Q: What are the starting sequences?

A: The target, a galectin from Dreissena polymorpha: MATVATYPPTPFIYNMGSIYKGKTIFISGFIPPNADRFNVNFESKPWGPDIAFHCDFRVNQNVIVLNSFANNAWGTEERVTKDFPLKPKDFFEMTIRVEKDGFKVSVNNNCHLHYNHRMKPLSQFTHLRIDGSVIIKKVRHQ

The binder, a nanobody numbered sequentially along its chain: QVQLVESGGGLVQAGGSLRLSCAASGSNIGYYRNGWYRQAPGKQRELVAAISEFGGTAYADSVKGRFTLSRDNAKNTVYLQMNSLKPEDTAVYYCNVRGGGNYWGQGTQVTVSS

Co-folded model of the target and the binder:
Amino acid sequence: MATVATYPPTPFIYNMGSIYKGKTIFISGFIPPNADRFNVNFESKPWGPDIAFHCDFRVNQNVIVLNSFANNAWGTEERVTKDFPLKPKDFFEMTIRVEKDGFKVSVNNNCHLHYNHRMKPLSQFTHLRIDGSVIIKKVRHQ
Amino acid sequence: QVQLVESGGGLVQAGGSLRLSCAASGSNIGYYRNGWYRQAPGKQRELVAAISEFGGTAYADSVKGRFTLSRDNAKNTVYLQMNSLKPEDTAVYYCNVRGGGNYWGQGTQVTVSS
Repeated sequence: MATVATYPPTPFIYNMGSIYKGKTIFISGFIPPNADRFNVNFESKPWGPDIAFHCDFRVNQNVIVLNSFANNAWGTEERVTKDFPLKPKDFFEMTIRVEKDGFKVSVNNNCHLHYNHRMKPLSQFTHLRIDGSVIIKKVRHQ
Repeated sequence: QVQLVESGGGLVQAGGSLRLSCAASGSNIGYYRNGWYRQAPGKQRELVAAISEFGGTAYADSVKGRFTLSRDNAKNTVYLQMNSLKPEDTAVYYCNVRGGGNYWGQGTQVTVSS
């Protein structure tokens, strides 16, 4: 497991190499007071254009909005409203695992969502981007 | 739906400065990711600078410290201040906005002579 960054500013953009089944990203951080939202993306290049996995934590609305960006457009949103795992002024530990059929996000050691792959091959996606109302403490990957 | 018009390109000597402008219409760019890309002959289009929908900026390593991206929401315009220009900065510069779709301007030529 390699530590990528400690207390990096947002936008945080990192070339993690091609994603593949079993790739795992670990993010620890803090949700600032009055946070509206932040997102975690797997992208084809720095700043896209294609986004395999867009995971938007809308802290002010208690919803996770999931999508992909391909062919110059967003796809259909998937929304997760049950048991929203983040709140202002709290620390969190997040794991994102690339599985055979999709991405699995766990927050504070609980499985929280699964998002089916919409774009292949996975190897074309090489960049992690984290941006928005979040204070990143540490990012690691394996 | 979103139209982007770049201006401010031209010929400049090495060490000089240029300010590129990207005027947007059809949508309020302050809610979206904006970026500047460039493409030299025979090369792929590459990111130069971007500003996120959250207001954070990022720069390509080759331009850090020399280029500054800014956004004026009242004028619906994105700027790229390019200082200490080098011949390798010669390219067509494109404005980009990503909102409901992905929109590009026509490009503006920047030529830096030695």

Q: Where do they meet?

A: The site spans target strands bearing Arg37, Phe69, Arg129 and Asp131, and loops bearing Trp47, Pro49, Asn72 and Trp74. All structures and binding outcomes here are computed, not measured. Each trial changes the baseline, the best binder so far; the contact partners named are the target's.

Q: The binder's Arg33, in CDR1, packs against Trp47 and hydrogen-bonds to its backbone. How does Arg33→Glu alter recognition?

A: Predicted recognition improves greatly, making this the baseline. Glu33 stays against Trp47 and forms a salt bridge with Arg129, while the binder's Glu53 gains one with Arg37. Removing a positive charge near Arg129 probably helps, as may adding a negative one.

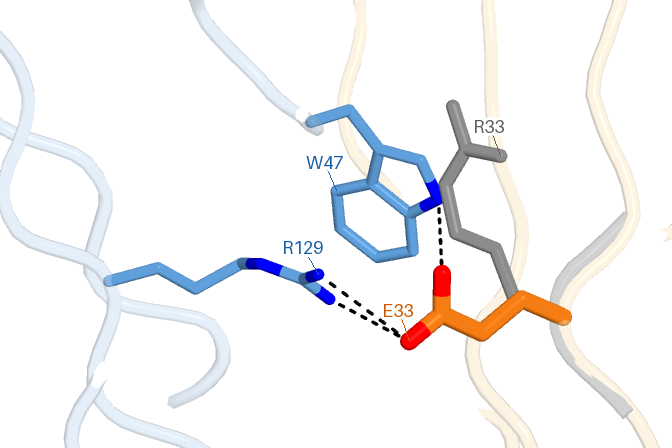
Arg33→Glu beside Trp47 and Arg129, with the old side chain gray, the new orange and target residues blue. Each close-up shows one of several predicted models, with close polar atoms joined by dashes; a bond that most other predictions lack is treated as absent in the text.

Q: Gly30 has no steady contact, and CDR3's Gly100 grazes Trp74. Does Gly30→Ser/Gly100→Asp retain, exceed or fall short of the baseline's binding?

A: It is predicted to exceed it, and both changes stay. Neither residue gains contacts, but the binder's Arg98 now leans on Trp74 and its Asn102 pairs backbones with Asn72. Replacing flexible glycines may steady the loops.

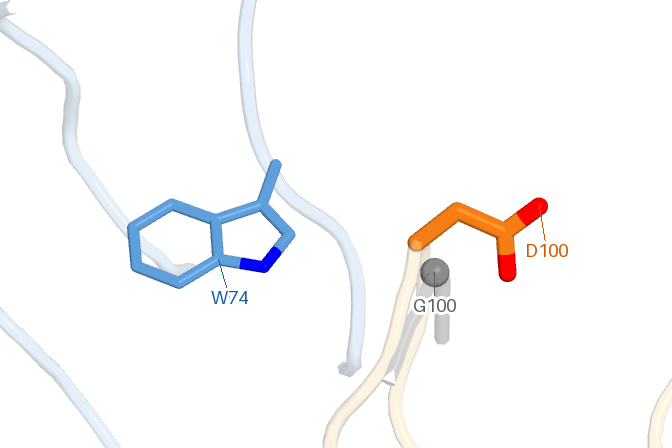
Gly100→Asp near the target's Trp74.

Q: In CDR2, Ile51 brushes Trp47, and Phe54 lies against Arg37, Asp131 and Gly132. Is Ile51→Val/Phe54→Tyr worth pursuing?

A: No, predicted binding is worse. Val51 still brushes Trp47, and Tyr54 keeps the packing and adds a hydrogen bond to Asn39. The contacts don't explain the loss.

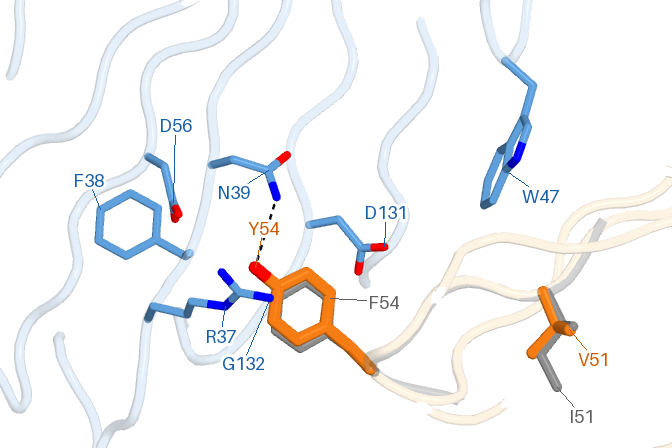
Ile51→Val/Phe54→Tyr among the target's Arg37, Asn39, Trp47 and Asp131.

Q: CDR2's Glu53 pairs with Arg37. CDR3's Arg98 bonds to the backbones of Trp47 and Pro49 and rests on Pro49, Phe69 and Trp74, close to the like-charged Arg129. Is Glu53→Tyr/Arg98→Glu likely to gain or lose affinity?

A: It is predicted to lose a great deal, with no reliable placement on the target. Neither the salt bridge nor arginine's hydrogen bonds can survive these changes, and either loss could be responsible.

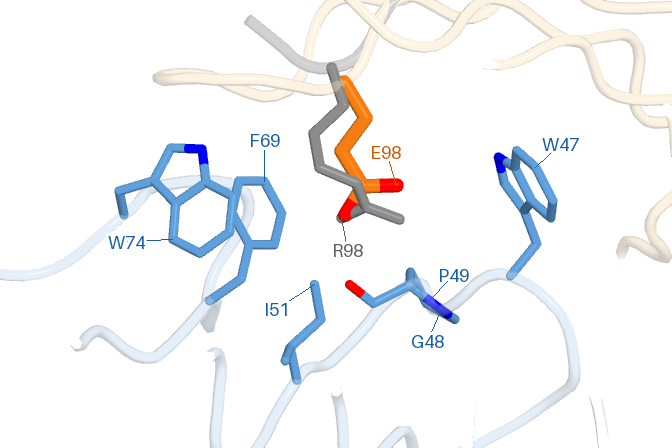
Arg98→Glu, overlaid on the earlier design's pose, near the target's Trp47, Pro49, Phe69 and Trp74.

Q: Glu33 packs and hydrogen-bonds with Trp47 and pairs with Arg129; CDR3's Gly101 skims Phe69 and Asn72 through Trp74. What does Glu33→Pro/Gly101→Lys do to recognition?

A: Predicted recognition is about unchanged, so the baseline stands. Pro33 keeps only the Trp47 packing, and Lys101 meets Asn72. Either the salt bridge is dispensable or the lysine offsets its loss.

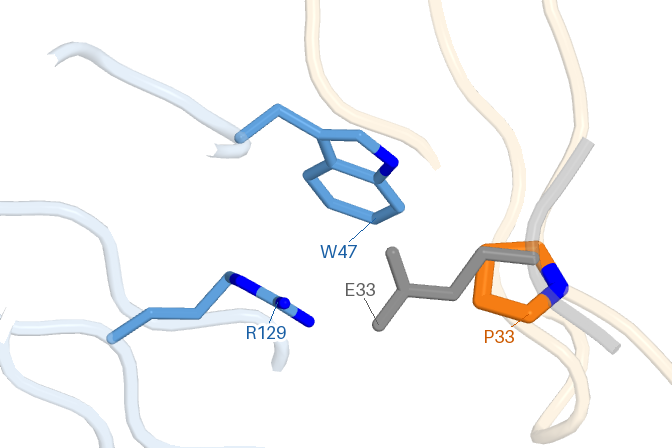
Glu33→Pro beside the target's Trp47 and Arg129.

Q: Gly99's backbone bonds to Trp74, and Gly101 still makes only glancing contacts. How does Gly99→Lys/Gly101→Arg compare with the baseline?

A: It exceeds it in predicted binding and takes its place. Lys99 keeps the bond, Arg101 packs against Asn72, and the binder's Asp100 pairs backbones with Trp74, though a few contacts elsewhere disappear. With fewer glycines, CDR3 may sit more firmly along this target loop.

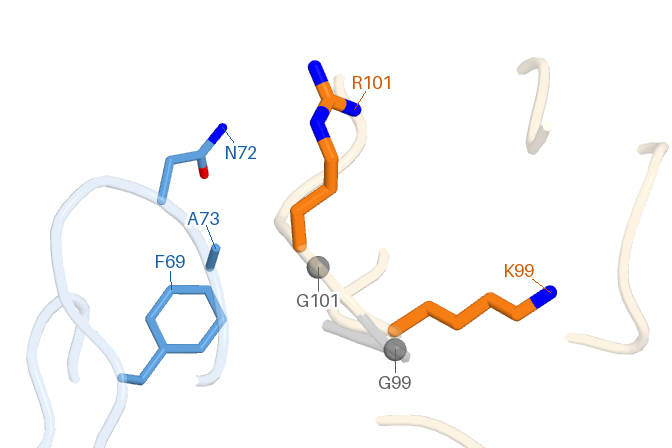
Gly99→Lys/Gly101→Arg near the target's Phe69, Asn72 and Ala73.

Q: Arg98 bonds to the Trp47 and Pro49 backbones and lies against Phe69 and Trp74. Is Arg98→Ser worth pursuing?

A: No, predicted binding is far worse, and the model finds no convincing pose. This lone change suggests that Arg98 is an anchor: serine is probably too short to reach those backbones or cover the aromatic rings.

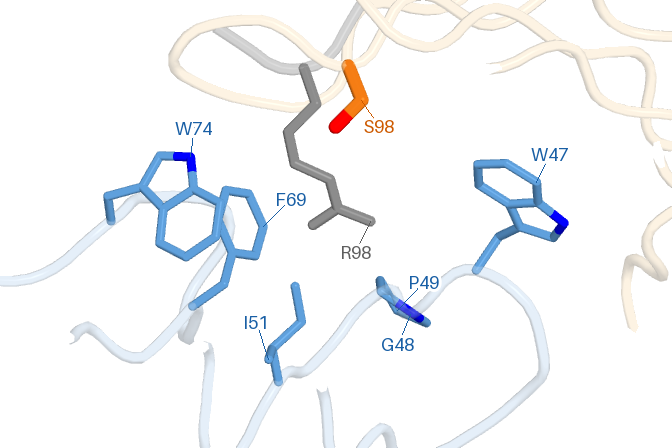
Arg98→Ser with the target's Trp47, Pro49, Phe69 and Trp74.

Q: Glu33 links Trp47 and Arg129, while CDR2's Ser52 touches Trp47 and hydrogen-bonds to Asp131. Would Glu33→Ala/Ser52→Val gain or lose affinity?

A: A large loss is expected, and the pose becomes uncertain. Neither new side chain can hydrogen-bond. Since proline was tolerated at 33 in one pairing, suspicion leans toward valine, though it isn't tested alone.

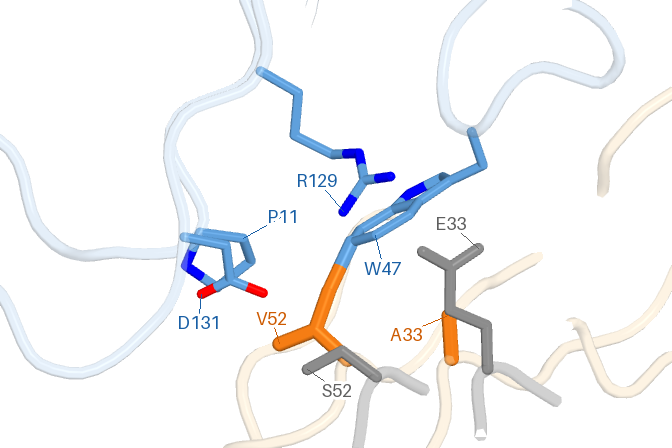
Glu33→Ala/Ser52→Val near the target's Trp47, Arg129 and Asp131.

Q: CDR2's Ala58 touches Trp47; CDR3's Asn102 rests on Phe69 and hydrogen-bonds to Asn72. How does Ala58→Phe/Asn102→Asp affect recognition?

A: Recognition is predicted to improve, and both changes carry forward. Phe58 spans Ile13, Pro46 and Trp47, while Asp102 keeps Phe69 and pairs backbones with Asn72. The binder's Arg98 gives up its Trp47 bond but no longer crowds Arg129. Broader hydrophobic contact is a plausible cause, though either change could contribute.

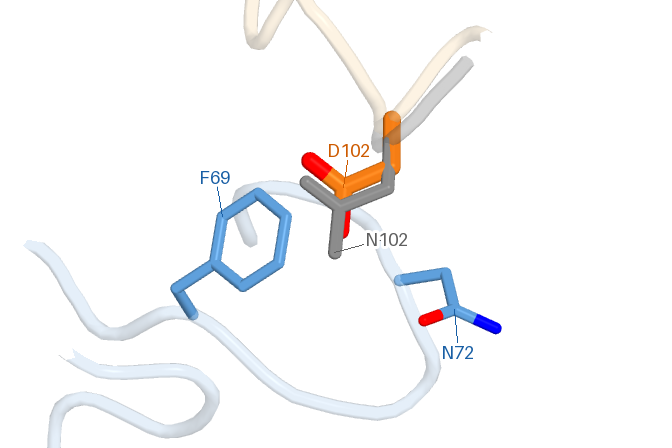
Asn102→Asp beside the target's Phe69 and Asn72.

Q: Glu33 still links Trp47 and Arg129, and Arg98 bonds to Pro49's backbone and packs against Pro49 and Phe69. Does Glu33→Trp/Arg98→Lys match, beat or trail the baseline?

A: Its predicted binding falls short. Trp33 contacts Trp47, Ile51 and Arg129, but without the hydrogen bond or salt bridge. Lys98 keeps the backbone bond and Phe69 but loses the Pro49 packing. The added bulk apparently doesn't repay these losses.

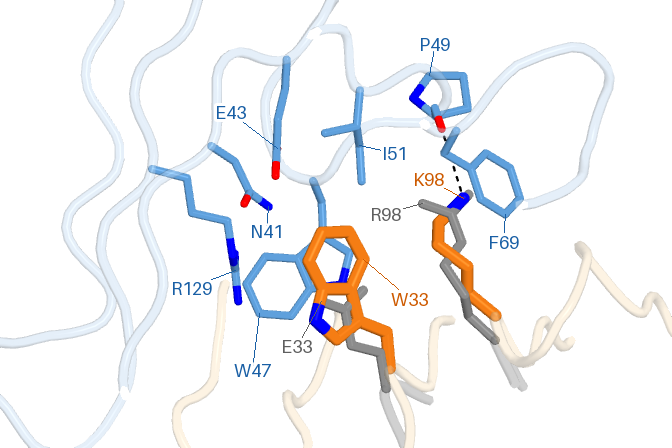
Glu33→Trp/Arg98→Lys among the target's Trp47, Pro49, Ile51, Phe69 and Arg129.

Q: Glu33 and Ser52 both touch Trp47, and bond to Arg129 and Asp131 respectively. Is Glu33→Trp/Ser52→Trp worth taking further?

A: No, it binds far worse in the prediction, without a dependable pose. Trp33 could be accommodated in the previous trial, so Trp52, or the two rings together, probably overcrowds the site.

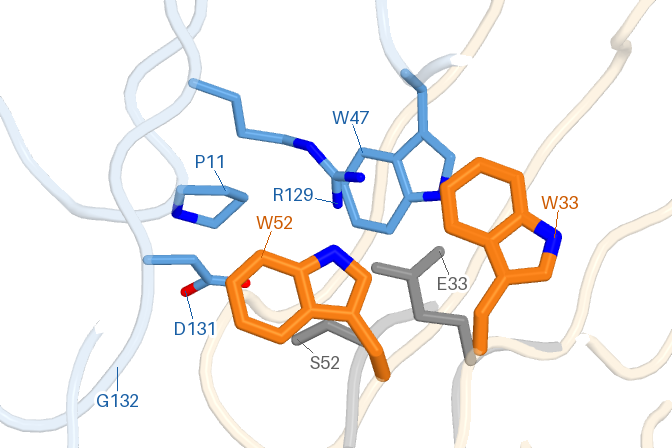
Glu33→Trp/Ser52→Trp, overlaid on the earlier design's pose, near the target's Trp47, Arg129 and Asp131.

Q: Arg98 holds Pro49 and Phe69, and Asp100 pairs backbones with Trp74. Is affinity likely to rise or fall with Arg98→Thr/Asp100→Asn?

A: It is predicted to fall sharply. Asn100 preserves the pairing, but Thr98 touches only Phe69. As with serine, a short side chain at 98 seems the likely problem.

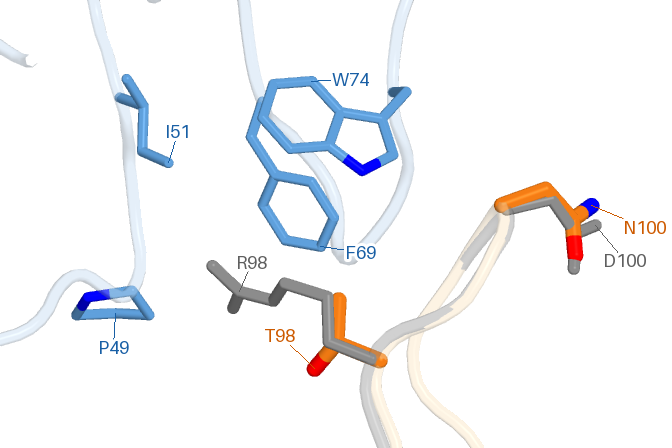
Arg98→Thr/Asp100→Asn with the target's Pro49, Phe69 and Trp74.

Q: Ser52 contacts Trp47 and Asp131, and Lys99's backbone bonds to Trp74. How does Ser52→Arg/Lys99→Arg alter recognition?

A: Predicted recognition worsens greatly. Arg99 keeps its bond. Arg52 touches Trp47 but makes no bond to Asp131 despite their opposite charges, and the binder's Glu33 and Ala50 both lose Trp47. A long side chain at 52 probably pries this patch apart.

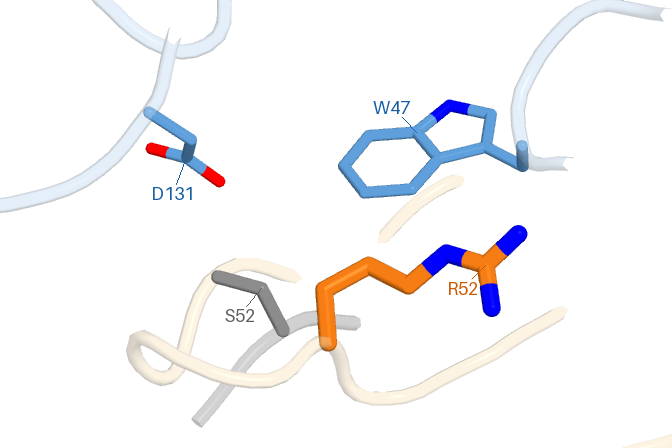
Ser52→Arg beside the target's Trp47 and Asp131.

Q: With Glu33 on Trp47 and Arg129, and Asp100 on Trp74, where does Glu33→Pro/Asp100→Gly stand against the baseline?

A: It falls short in predicted binding. Pro33 has no lasting contact, and although Gly100 keeps its backbone pairing, the binder's Lys99 loses its bond to Trp74. A looser CDR3, the lost Glu33 contacts or both may be responsible.

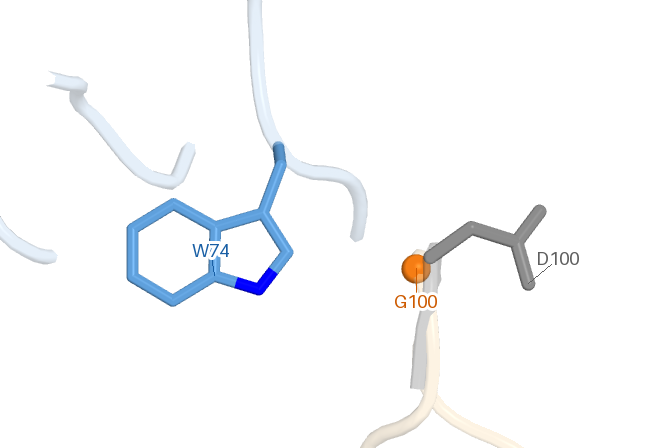
Asp100→Gly near the target's Trp74.

Q: Glu53 forms its salt bridge with Arg37, and Phe54 covers Arg37, Asp131 and Gly132. Is Glu53→Arg/Phe54→Val worth pursuing?

A: No, weaker binding is predicted. Arg53 pairs with Asp36 and bonds to Arg37's backbone, but sits close to that residue's positive charge. Val54 reaches only Gly132. Repulsion and reduced packing probably outweigh the new bonds.

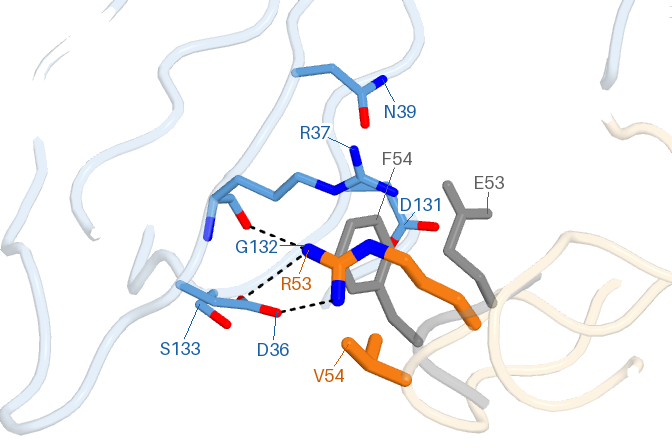
Glu53→Arg/Phe54→Val near the target's Asp36, Arg37, Asp131 and Gly132.

Q: Which design is best overall?

A: The one carrying Gly30→Ser/Arg33→Glu/Ala58→Phe/Gly99→Lys/Gly100→Asp/Gly101→Arg/Asn102→Asp. It is predicted to bind far better than the start, with a confidently modelled interface.

Its sequence: QVQLVESGGGLVQAGGSLRLSCAASGSNISYYENGWYRQAPGKQRELVAAISEFGGTFYADSVKGRFTLSRDNAKNTVYLQMNSLKPEDTAVYYCNVRKDRDYWGQGTQVTVSS

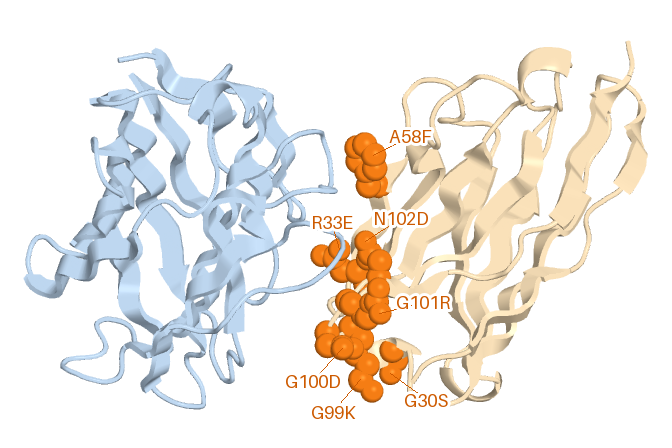
The final complex, target pale blue and binder pale orange, with side chains that differ from the start as orange spheres.

Q: What does this target want from a binder?

A: The predictions favor surrounding the target's Trp47 with binder residues Glu33, Leu47, Ala50, Ser52 and Phe58. They favor acids at 33 and 53, facing the target's Arg129 and Arg37, a small hydrogen-bonding residue at 52 for Asp131, and phenylalanines at 54 and 58 for broad packing. In CDR3, they favor the long Arg98 against the target's Pro49 and Phe69, then non-glycine residues from 99 to 102, with backbone bonds to Asn72 and Trp74.

They disfavor arginine at 33, short side chains at 98 and bulk at 52. Only the evidence for Glu33 over arginine and Arg98 over serine comes from single changes; the other tested preferences are inferred from pairs.